Student: The target is an RHS repeat protein from Geobacteraceae, and the residue of its site that catches my eye is a loop methionine. In the starting complex two binder side chains pack on it and a third hydrogen-bonds to its backbone. These are the chains, and the target may be only one domain of its protein.

Target sequence: MTNAFGEATSFTYDAAGNLTRVTVPAGASTTYSYDAVGNMTSQTDPSGAVTRFRYDAKNRLVAVTDPAENTTTYAYDLNDNRTSTTDANGRTTTSAYNSKGQLIKTIDALGNVTTYAYGGTGCGGGSGKLTSLTDANGNSTTYQRRQGGLDTERYPAAEGILRL

Starting binder, 63 residues: MEELIEQLTKEEAREILDAIEKYGIYQLSGKPKSGYSPKVRFFLQMLPIDPALVEALRRVAER

Predicted structure:
Amino acid sequence: MTNAFGEATSFTYDAAGNLTRVTVPAGASTTYSYDAVGNMTSQTDPSGAVTRFRYDAKNRLVAVTDPAENTTTYAYDLNDNRTSTTDANGRTTTSAYNSKGQLIKTIDALGNVTTYAYGGTGCGGGSGKLTSLTDANGNSTTYQRRQGGLDTERYPAAEGILRL
Amino acid sequence: MEELIEQLTKEEAREILDAIEKYGIYQLSGKPKSGYSPKVRFFLQMLPIDPALVEALRRVAER
Repeated sequence: MTNAFGEATSFTYDAAGNLTRVTVPAGASTTYSYDAVGNMTSQTDPSGAVTRFRYDAKNRLVAVTDPAENTTTYAYDLNDNRTSTTDANGRTTTSAYNSKGQLIKTIDALGNVTTYAYGGTGCGGGSGKLTSLTDANGNSTTYQRRQGGLDTERYPAAEGILRL
Repeated sequence: MEELIEQLTKEEAREILDAIEKYGIYQLSGKPKSGYSPKVRFFLQMLPIDPALVEALRRVAER
């Protein structure tokens, strides 16, 4: 991969195949560390700012701590769906899933409920594609199938809280 | 990170999106799934950390 000036981003790997360093064309490097089983445990940006990651015994991400020491935590159900995200201020969003692992509801820290529907029969087994979203005010957004379009949106909008 | 995703090939981005659909985004943590190149395995690990990267992946895959 090259930028507009023909300069390439470079990637460095350890013997286990983990990506340990990315250097952009301007020379700035971001580095990554890993535990013995291959989970990424930290990211260090070019300024030296460190973000840390923690995992549970099933190797699921349970905490992210940013360079300012703000920690976001996560919980999971038995099917490894992420059921809650709690930010550094204690604000929690919860999520519910159907039997296919598709997101069907979120409840944010203010109690605002968003629901998600998928095509097909509706009994836990939609088409796999998001067909509508209903917000806390009852307003629905309906998604049309696009000719040749890809709909892989397991709508993680509430799950995007990872970026705060 | 979005800048790194912009540098993926169309094929690499599609491979990552297919893995999300097959396994679910939060089951990509830990050891990379077998059959993926080292670069692709890195991005699979980043998605549970930053799920909003999915939008950048879609953009690259649709170029």

Tutor: That methionine is Met40 of the target, and the binder's Phe42, Gln45 and Met46 gather around it from helix 3. Nearby, the binder's Ile49 packs on the target's Phe53 and Leu61, while its Tyr26 and Gln27 reach the target from a loop. Nobody has made or tested any of these binders; the structures and the effects on binding are all computed.

Student: The first step is Thr9→Asp + Tyr26→Phe + Phe42→Gln. Thr9 has no steady target contact, Tyr26 packs on the target's Arg82 and Glu159, and Phe42 packs on its Leu19, Tyr32 and Met40. In which direction does the trio push predicted binding?

Tutor: Downward, by a large margin, so the starting design remains the incumbent. The model gives no dependable placement for the new side chains. Polar Gln42 probably suits that nonpolar patch poorly, but three mutations arrive together and the blame can't be divided.

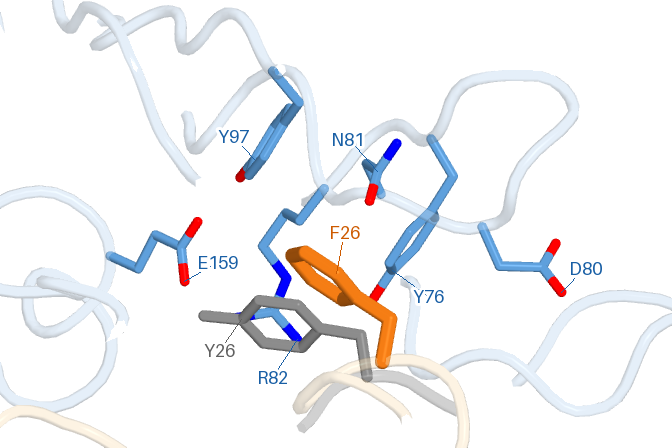
Tyr26→Phe in the binder, laid onto the earlier pose, with the old side chain gray, the new one orange and target residues including Arg82, Tyr97 and Glu159 blue. Throughout, dashed lines are the polar contacts of just the one model drawn; the text goes by what most predictions agree on, which may be fewer bonds.

Student: Next is Ile25→Phe alone. Ile25 sits in the same loop and only grazes the target's Glu159. Which direction does the predicted affinity for the target move?

Tutor: Downward, plainly though not drastically, and the incumbent stays. Phe25 has no reliable modelled position, so the contacts leave the loss unexplained.

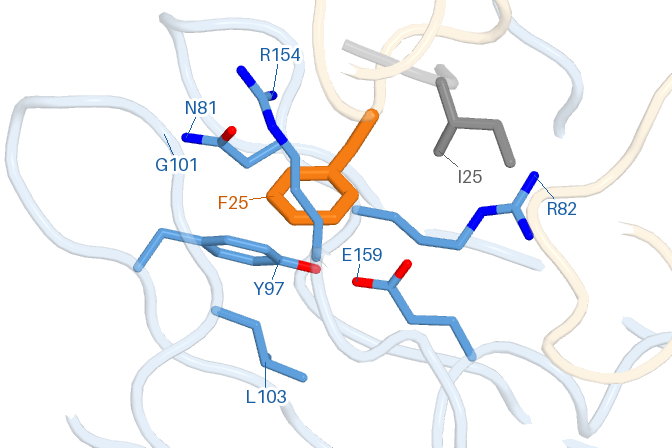
Ile25→Phe in the binder, laid onto the earlier pose near the target's Arg82, Tyr97, Leu103 and Glu159.

Student: Now Gly24→Tyr + Gly30→Thr + Asp50→Glu, all in loops. Gly24 and Asp50 hold no steady contact, and Gly30 just brushes the target's Asn59. Up, down, or flat for predicted binding?

Tutor: Down, and far down; the incumbent is unchanged. No trustworthy pose emerges. Two of the mutations put side chains where glycine has none, which may strain the loops, but the step can't say which change matters.

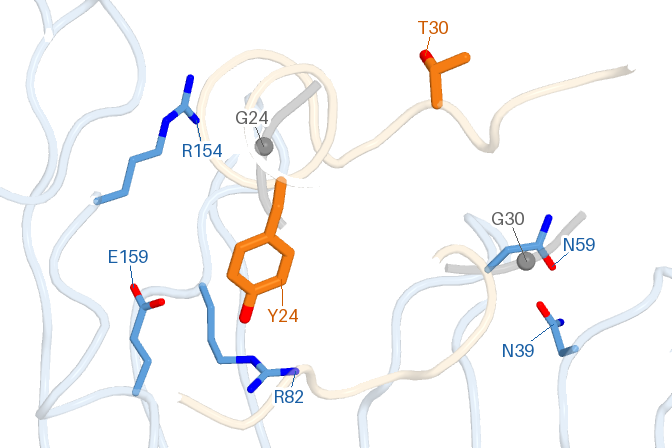
Gly30→Thr and Gly24→Tyr in the binder, laid onto the earlier pose near the target's Asn39, Asn59, Arg82 and Glu159.

Student: Glu12→Tyr comes next, in helix 2, where Glu12 makes no steady contact with the target. True or false: it is predicted to make a weaker binder.

Tutor: True, and much weaker. The incumbent holds. Tyr12 can't be placed with confidence, and since Glu12 touches nothing on the target, the contacts offer no reason.

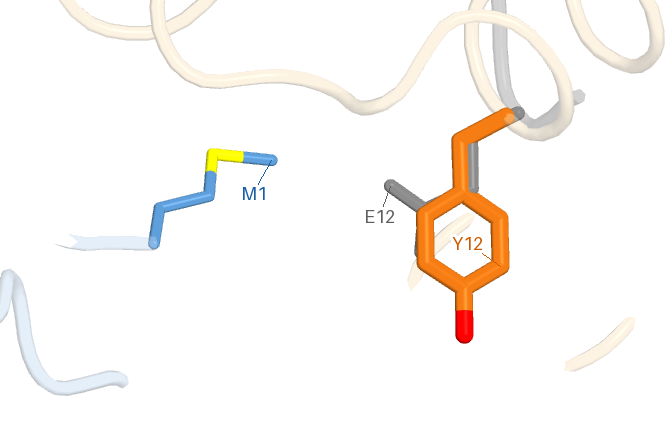
Glu12→Tyr in the binder, laid onto the earlier pose, with the target's Met1.

Student: Staying in helix 2, take Leu17→Phe. Leu17 also lacks a steady target contact. In which direction does this mutation push predicted binding?

Tutor: Upward, by a large margin, and Phe17 is carried forward in a new incumbent. It packs on the target's Leu150 and Thr152, probably because the larger aromatic ring offers more nonpolar surface. The pose shifts too: Leu4 now packs on Phe11 of the target, Ser29 on Tyr55, and Gln27 hydrogen-bonds to the backbone of Asp80.

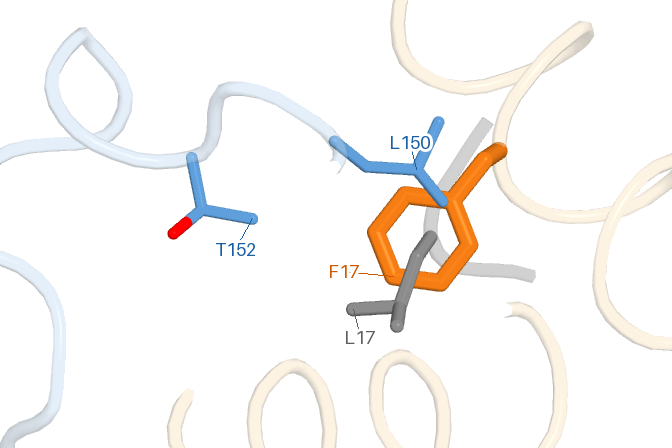
Leu17→Phe in the binder, with the target's Leu150 and Thr152.

Student: On that design, the step is Glu3→Phe + Ile49→Phe + Glu55→Gln. Glu3 packs on the target's Met1 and hydrogen-bonds to its Thr9, Ile49 packs on Met40 and Phe53, and Glu55 touches nothing steadily. Which way does the predicted affinity move?

Tutor: Downward, heavily, so the incumbent survives. The computed complex is too uncertain to yield new contacts. Phe49 may be too bulky for the space Ile49 fills, though this trio can't isolate it.

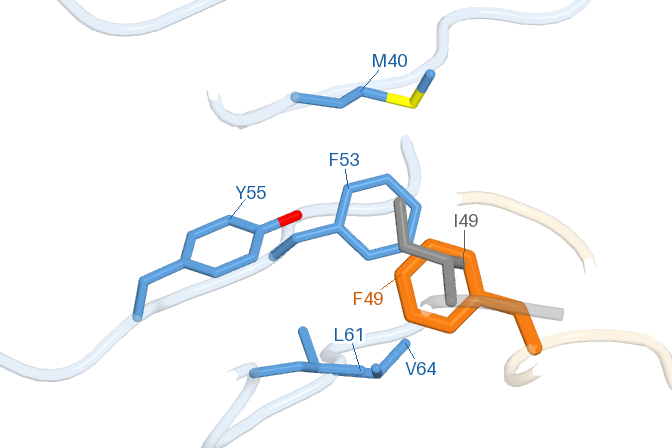
Ile49→Phe in the binder, with the target's Met40, Phe53, Tyr55, Leu61 and Val64.

Student: Back to the loop with Tyr26→Arg + Ser29→Pro + Gly30→Pro. Tyr26 packs on the target's Arg82, Ser29 packs on Tyr55, and Gly30's backbone hydrogen-bonds to Asn39. Up, down, or flat, by prediction?

Tutor: Down, a long way, and the incumbent stays. None of the three gets a reliable position. Arg26 would bring positive charge toward the target's positive Arg82, a likely handicap, but the two prolines could matter as much.

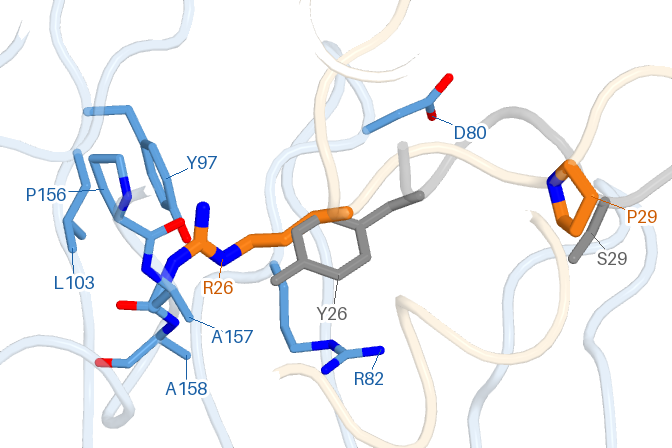
Tyr26→Arg and Ser29→Pro in the binder, near the target's Asp80, Arg82, Tyr97, Leu103 and Pro156.

Student: Then Pro48→Leu, in helix 3, where Pro48 lightly touches the target's Leu61 and Arg82. True or false: the model expects a weaker binder.

Tutor: True; it is plainly weaker, and Pro48 stays in the incumbent. Leu48 does pack on the target's Leu61, but the pose shifts. Leu4 trades Phe11 for Val22, Glu6 lets go of Met1, and Gln7 lets go of Phe11. Those losses may outweigh one new nonpolar contact.

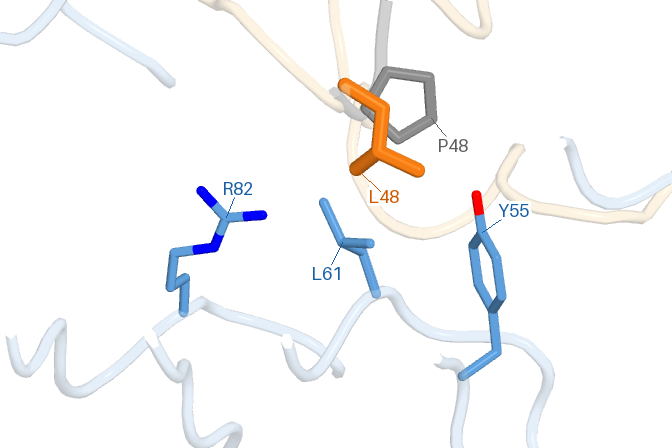
Pro48→Leu in the binder, with the target's Tyr55, Leu61 and Arg82.

Student: Leu4→Met follows, in helix 1. Leu4 packs on the target's Phe11. In which direction does it push predicted binding?

Tutor: Nowhere; it stays put, and the incumbent keeps Leu4. Met4 packs on Phe11, Leu19 and Val22 of the target. One nonpolar side chain replaces another of similar size, which probably explains the small effect, and the longer contact list brings no predicted gain.

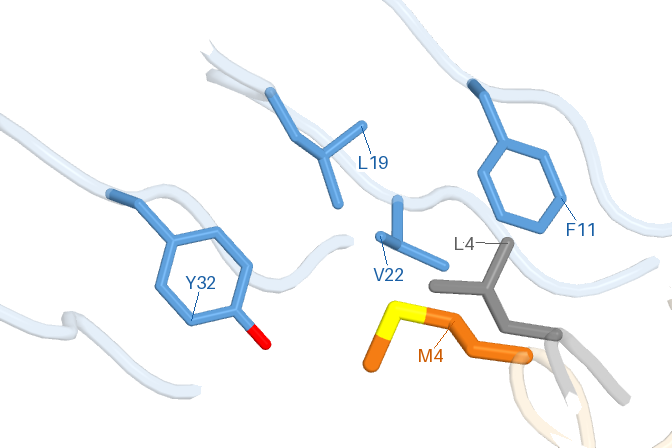
Leu4→Met in the binder, with the target's Phe11, Leu19, Val22 and Tyr32.

Student: Now Glu2→Ala + Ile25→Phe + Ser37→Pro. Ile25 packs on the target's Tyr155 in this incumbent, while Glu2 and Ser37 make no steady contact. Which direction does the predicted affinity move?

Tutor: Upward, plainly, and all three mutations are carried forward. Phe25 packs on the target's Tyr155 and Ala157, a plausible aromatic gain, while Ala2 and Pro37 still touch nothing steadily. Elsewhere Glu3 gains Val24, Leu4 gains Leu19 and Phe17 gains Tyr155, but Tyr26 loses Arg82, Gln27 loses the Asp80 backbone and Ser29 loses Tyr55. Phe25 alone looks worse on the starting design, so it can't simply take the credit here.

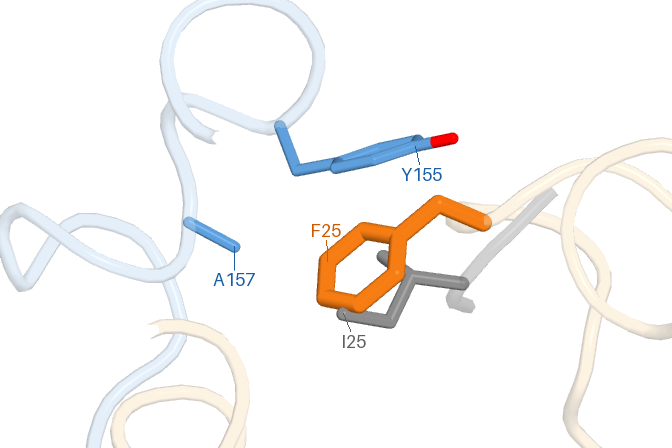
Ile25→Phe in the binder, the old binder laid onto the new pose, with the target's Tyr155 and Ala157.

Student: Position 17 returns with Phe17→Arg. Phe17 packs on the target's Leu150 and Tyr155. Up, down, or flat for predicted binding?

Tutor: Down, by a large margin, so Phe17 stays in the incumbent. Arg17 still packs on the target's Leu150 but not on Tyr155, and a charged side chain is probably a poor replacement on this nonpolar surface. In helix 1, Glu3, Leu4 and Glu6 also lose contacts with Val24, Leu19 and Met1.

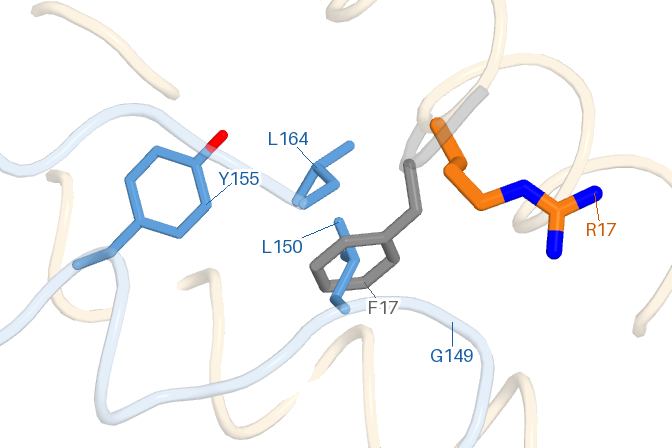
Phe17→Arg in the binder, with the target's Gly149, Leu150, Tyr155 and Leu164.

Student: One helical turn along is Ile20→Ala. Ile20 packs on the target's Tyr155. True or false: this is predicted to weaken the binder.

Tutor: True, and severely; the incumbent stands. Ala20 has no dependable pose. The likely reason is size, since alanine leaves much less nonpolar surface to meet Tyr155.

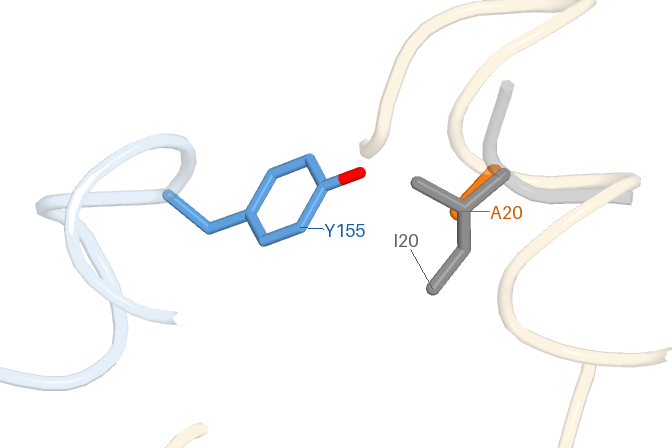
Ile20→Ala in the binder, laid onto the earlier pose, with the target's Tyr155.

Student: Ile49→Leu seems gentle by comparison. Ile49 packs on the target's Phe53. In which direction does it push predicted binding?

Tutor: Downward, and far, leaving Ile49 in the incumbent. The model can't settle where Leu49 goes. Leucine and isoleucine match in size and greasiness, so the shape of the side chain probably matters here.

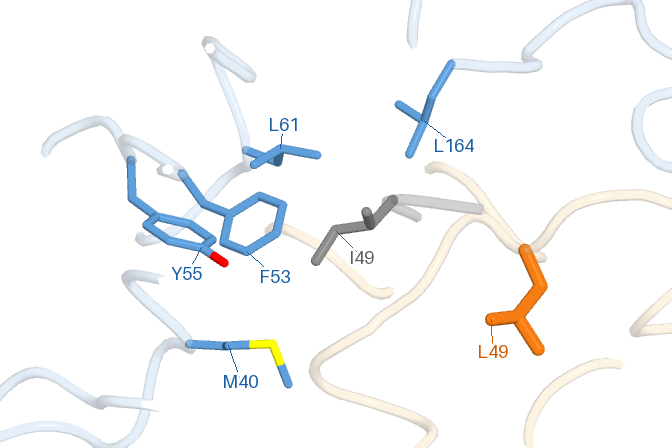
Ile49→Leu in the binder, laid onto the earlier pose, with the target's Met40, Phe53, Leu61 and Leu164.

Student: Next, Gln45→Glu. Gln45's side chain hydrogen-bonds to the backbone of the target's Met40. Which way does the predicted affinity move?

Tutor: Downward, by a large margin, with no change of incumbent. Glu45 has no trustworthy placement. It is close to glutamine in size but negatively charged, so the loss of a neutral amide is the likely problem.

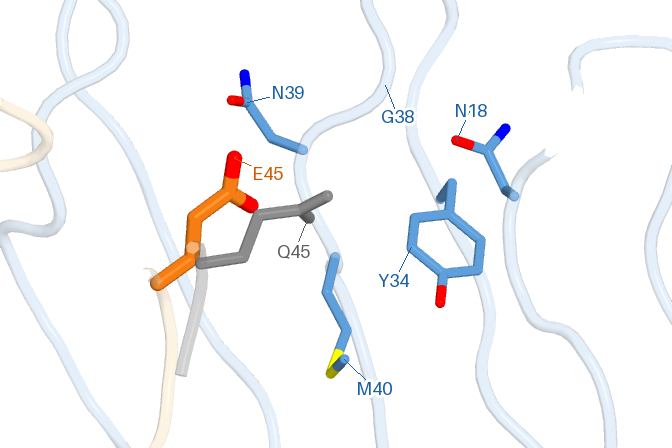
Gln45→Glu in the binder, with the target's Asn18, Tyr34, Gly38, Asn39 and Met40.

Student: Pro48→Leu comes round again, now on the newer incumbent, where Pro48's backbone hydrogen-bonds to the target's Arg82. Up, down, or flat this time, by prediction?

Tutor: Up, plainly, and Leu48 is carried forward. Its backbone keeps the hydrogen bond to Arg82. Tyr26 gains one to the backbone of the target's Pro156 and Ser29 gains one to Tyr76, although Glu3, Leu4 and Phe17 lose Val24, Leu19 and Tyr155. The same mutation looks worse before Ala2, Phe25 and Pro37 are present, so its value seems to depend on its surroundings; the contacts don't show how.

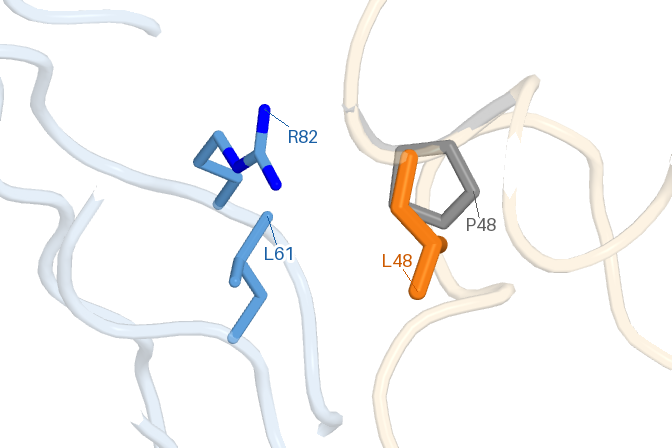
Pro48→Leu in the binder, with the target's Leu61 and Arg82.

Student: Arg58→Tyr is in helix 4, where Arg58 only skims the target's Thr152, Glu153 and Arg154. True or false: it is predicted to be a weaker binder.

Tutor: True, plainly weaker, so Arg58 stays. Yet Tyr58 packs on the target's Gly149, Leu150, Asp151 and Tyr155 and hydrogen-bonds to the backbone of Asp151. The pose shifts, though: Ile20 and Phe25 lose Tyr155, Tyr26 loses Tyr97, and the binder's Arg14 comes near the target's Arg154, like charge facing like. The new local contacts probably don't repay that.

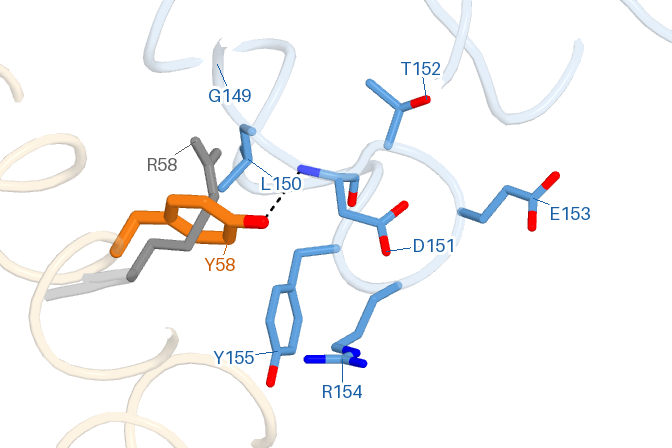
Arg58→Tyr in the binder, with the target's Leu150, Asp151, Glu153, Arg154 and Tyr155.

Student: Then Ile20→Asn + Arg41→Met + Asp50→Phe. Ile20 packs on the target's Tyr155, Arg41 packs on Gly17 and hydrogen-bonds to the backbone of Ala16, and Asp50 grazes Leu162. In which direction does predicted binding go?

Tutor: Downward, a long way, and the incumbent remains. Asn20 and Met41 make no steady contact, while Phe50 packs on the target's Phe53. Ile49 gains Met40 and Leu61, but Leu4 and Gln7 lose Phe11, and Gln7 also loses Met1. Methionine can't replace arginine's polar contact, a probable part of the loss, but the three mutations aren't separated.

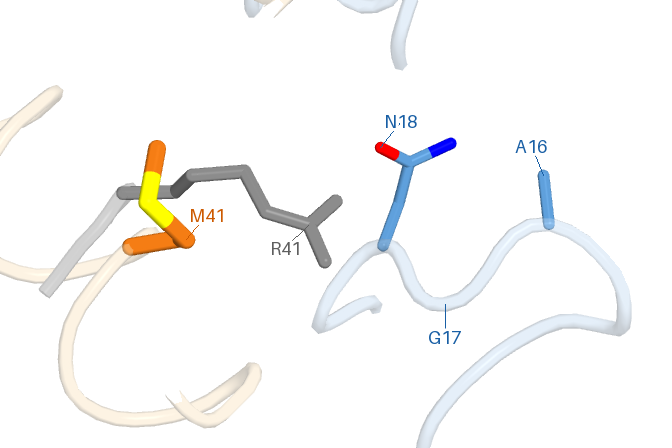
Arg41→Met in the binder, with the target's Ala16, Gly17 and Asn18.

Student: Gln45→Val revisits the glutamine. Gln45 packs on the target's Met40 and hydrogen-bonds to the backbone of Gly38 and Met40. Which direction does the predicted affinity move?

Tutor: Downward, by a large margin; Gln45 stays in the incumbent. Val45 still packs on Met40, but it is nonpolar and can't restore the hydrogen bonds, the likeliest reason for the drop. The pose also shifts, and Tyr26 loses the target's Tyr97 and Leu103.

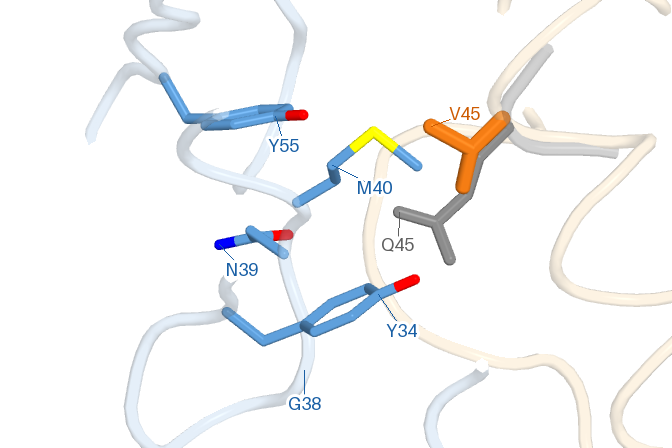
Gln45→Val in the binder, with the target's Tyr34, Gly38, Asn39, Met40 and Tyr55.

Student: And Glu6→Gln, in helix 1, where Glu6 packs on the target's Met1. Up, down, or flat for predicted binding?

Tutor: Flat, so the incumbent keeps Glu6. Gln6 has no steady target contact, which suggests that the touch on Met1 adds little.

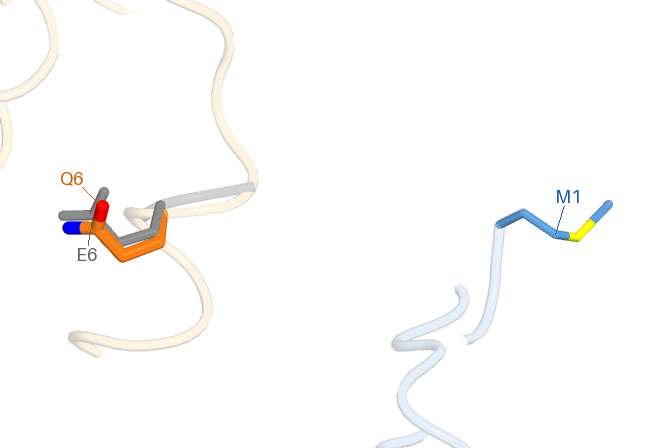
Glu6→Gln in the binder, with the target's Met1.

Student: Which design stands at the end?

Tutor: The one carrying Glu2→Ala, Leu17→Phe, Ile25→Phe, Ser37→Pro and Pro48→Leu, predicted to bind far better than the start.

Final binder: MAELIEQLTKEEAREIFDAIEKYGFYQLSGKPKSGYPPKVRFFLQMLLIDPALVEALRRVAER

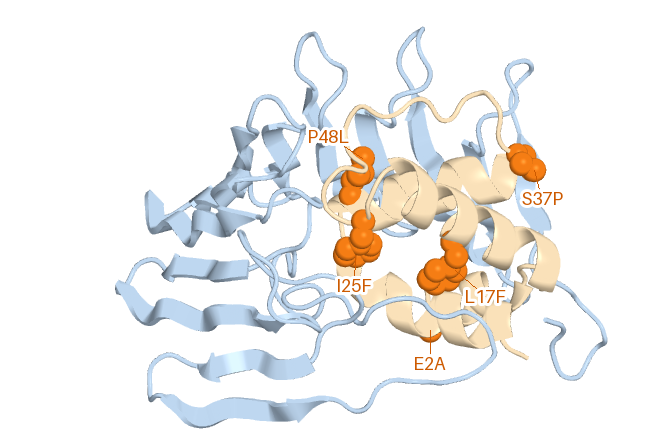
The whole final complex, target pale blue and binder pale orange, with the side chains that differ from the start as orange spheres.

Student: So what does this target want from a binder?

Tutor: The predictions favor a helix 3 that keeps neutral Gln45 on the backbone of the target's Gly38 and Met40, since both a charged and a nonpolar replacement fall far. They favor isoleucine at 49 against Phe53; leucine alone fails there, and phenylalanine fails within a trio. Phe42 on Leu19, Tyr32 and Met40, and Arg41 at Ala16 and Gly17, also look worth keeping, though their replacements are tested only in company.

In helix 2, they favor a large aromatic at 17 near Leu150 and Thr152, not a charge, and a bulky nonpolar side chain at 20 against Tyr155.

Student: And the loop?

Tutor: There the final model has Tyr26 among the target's Tyr97, Leu103 and Tyr155, Ser29 bonded to Tyr76, and Lys31 in a salt bridge with Asp80. Keeping Tyr26, Ser29 and Gly30 is the cautious choice, because every step that changes them does badly, but always in groups. Phe25 and Leu48 depend on context: each looks worse on one background and appears in an improved design on another. Position 4 accepts leucine or methionine, and position 6 accepts glutamate or glutamine. Above all, more contacts don't guarantee stronger predicted binding, as Arg58→Tyr shows.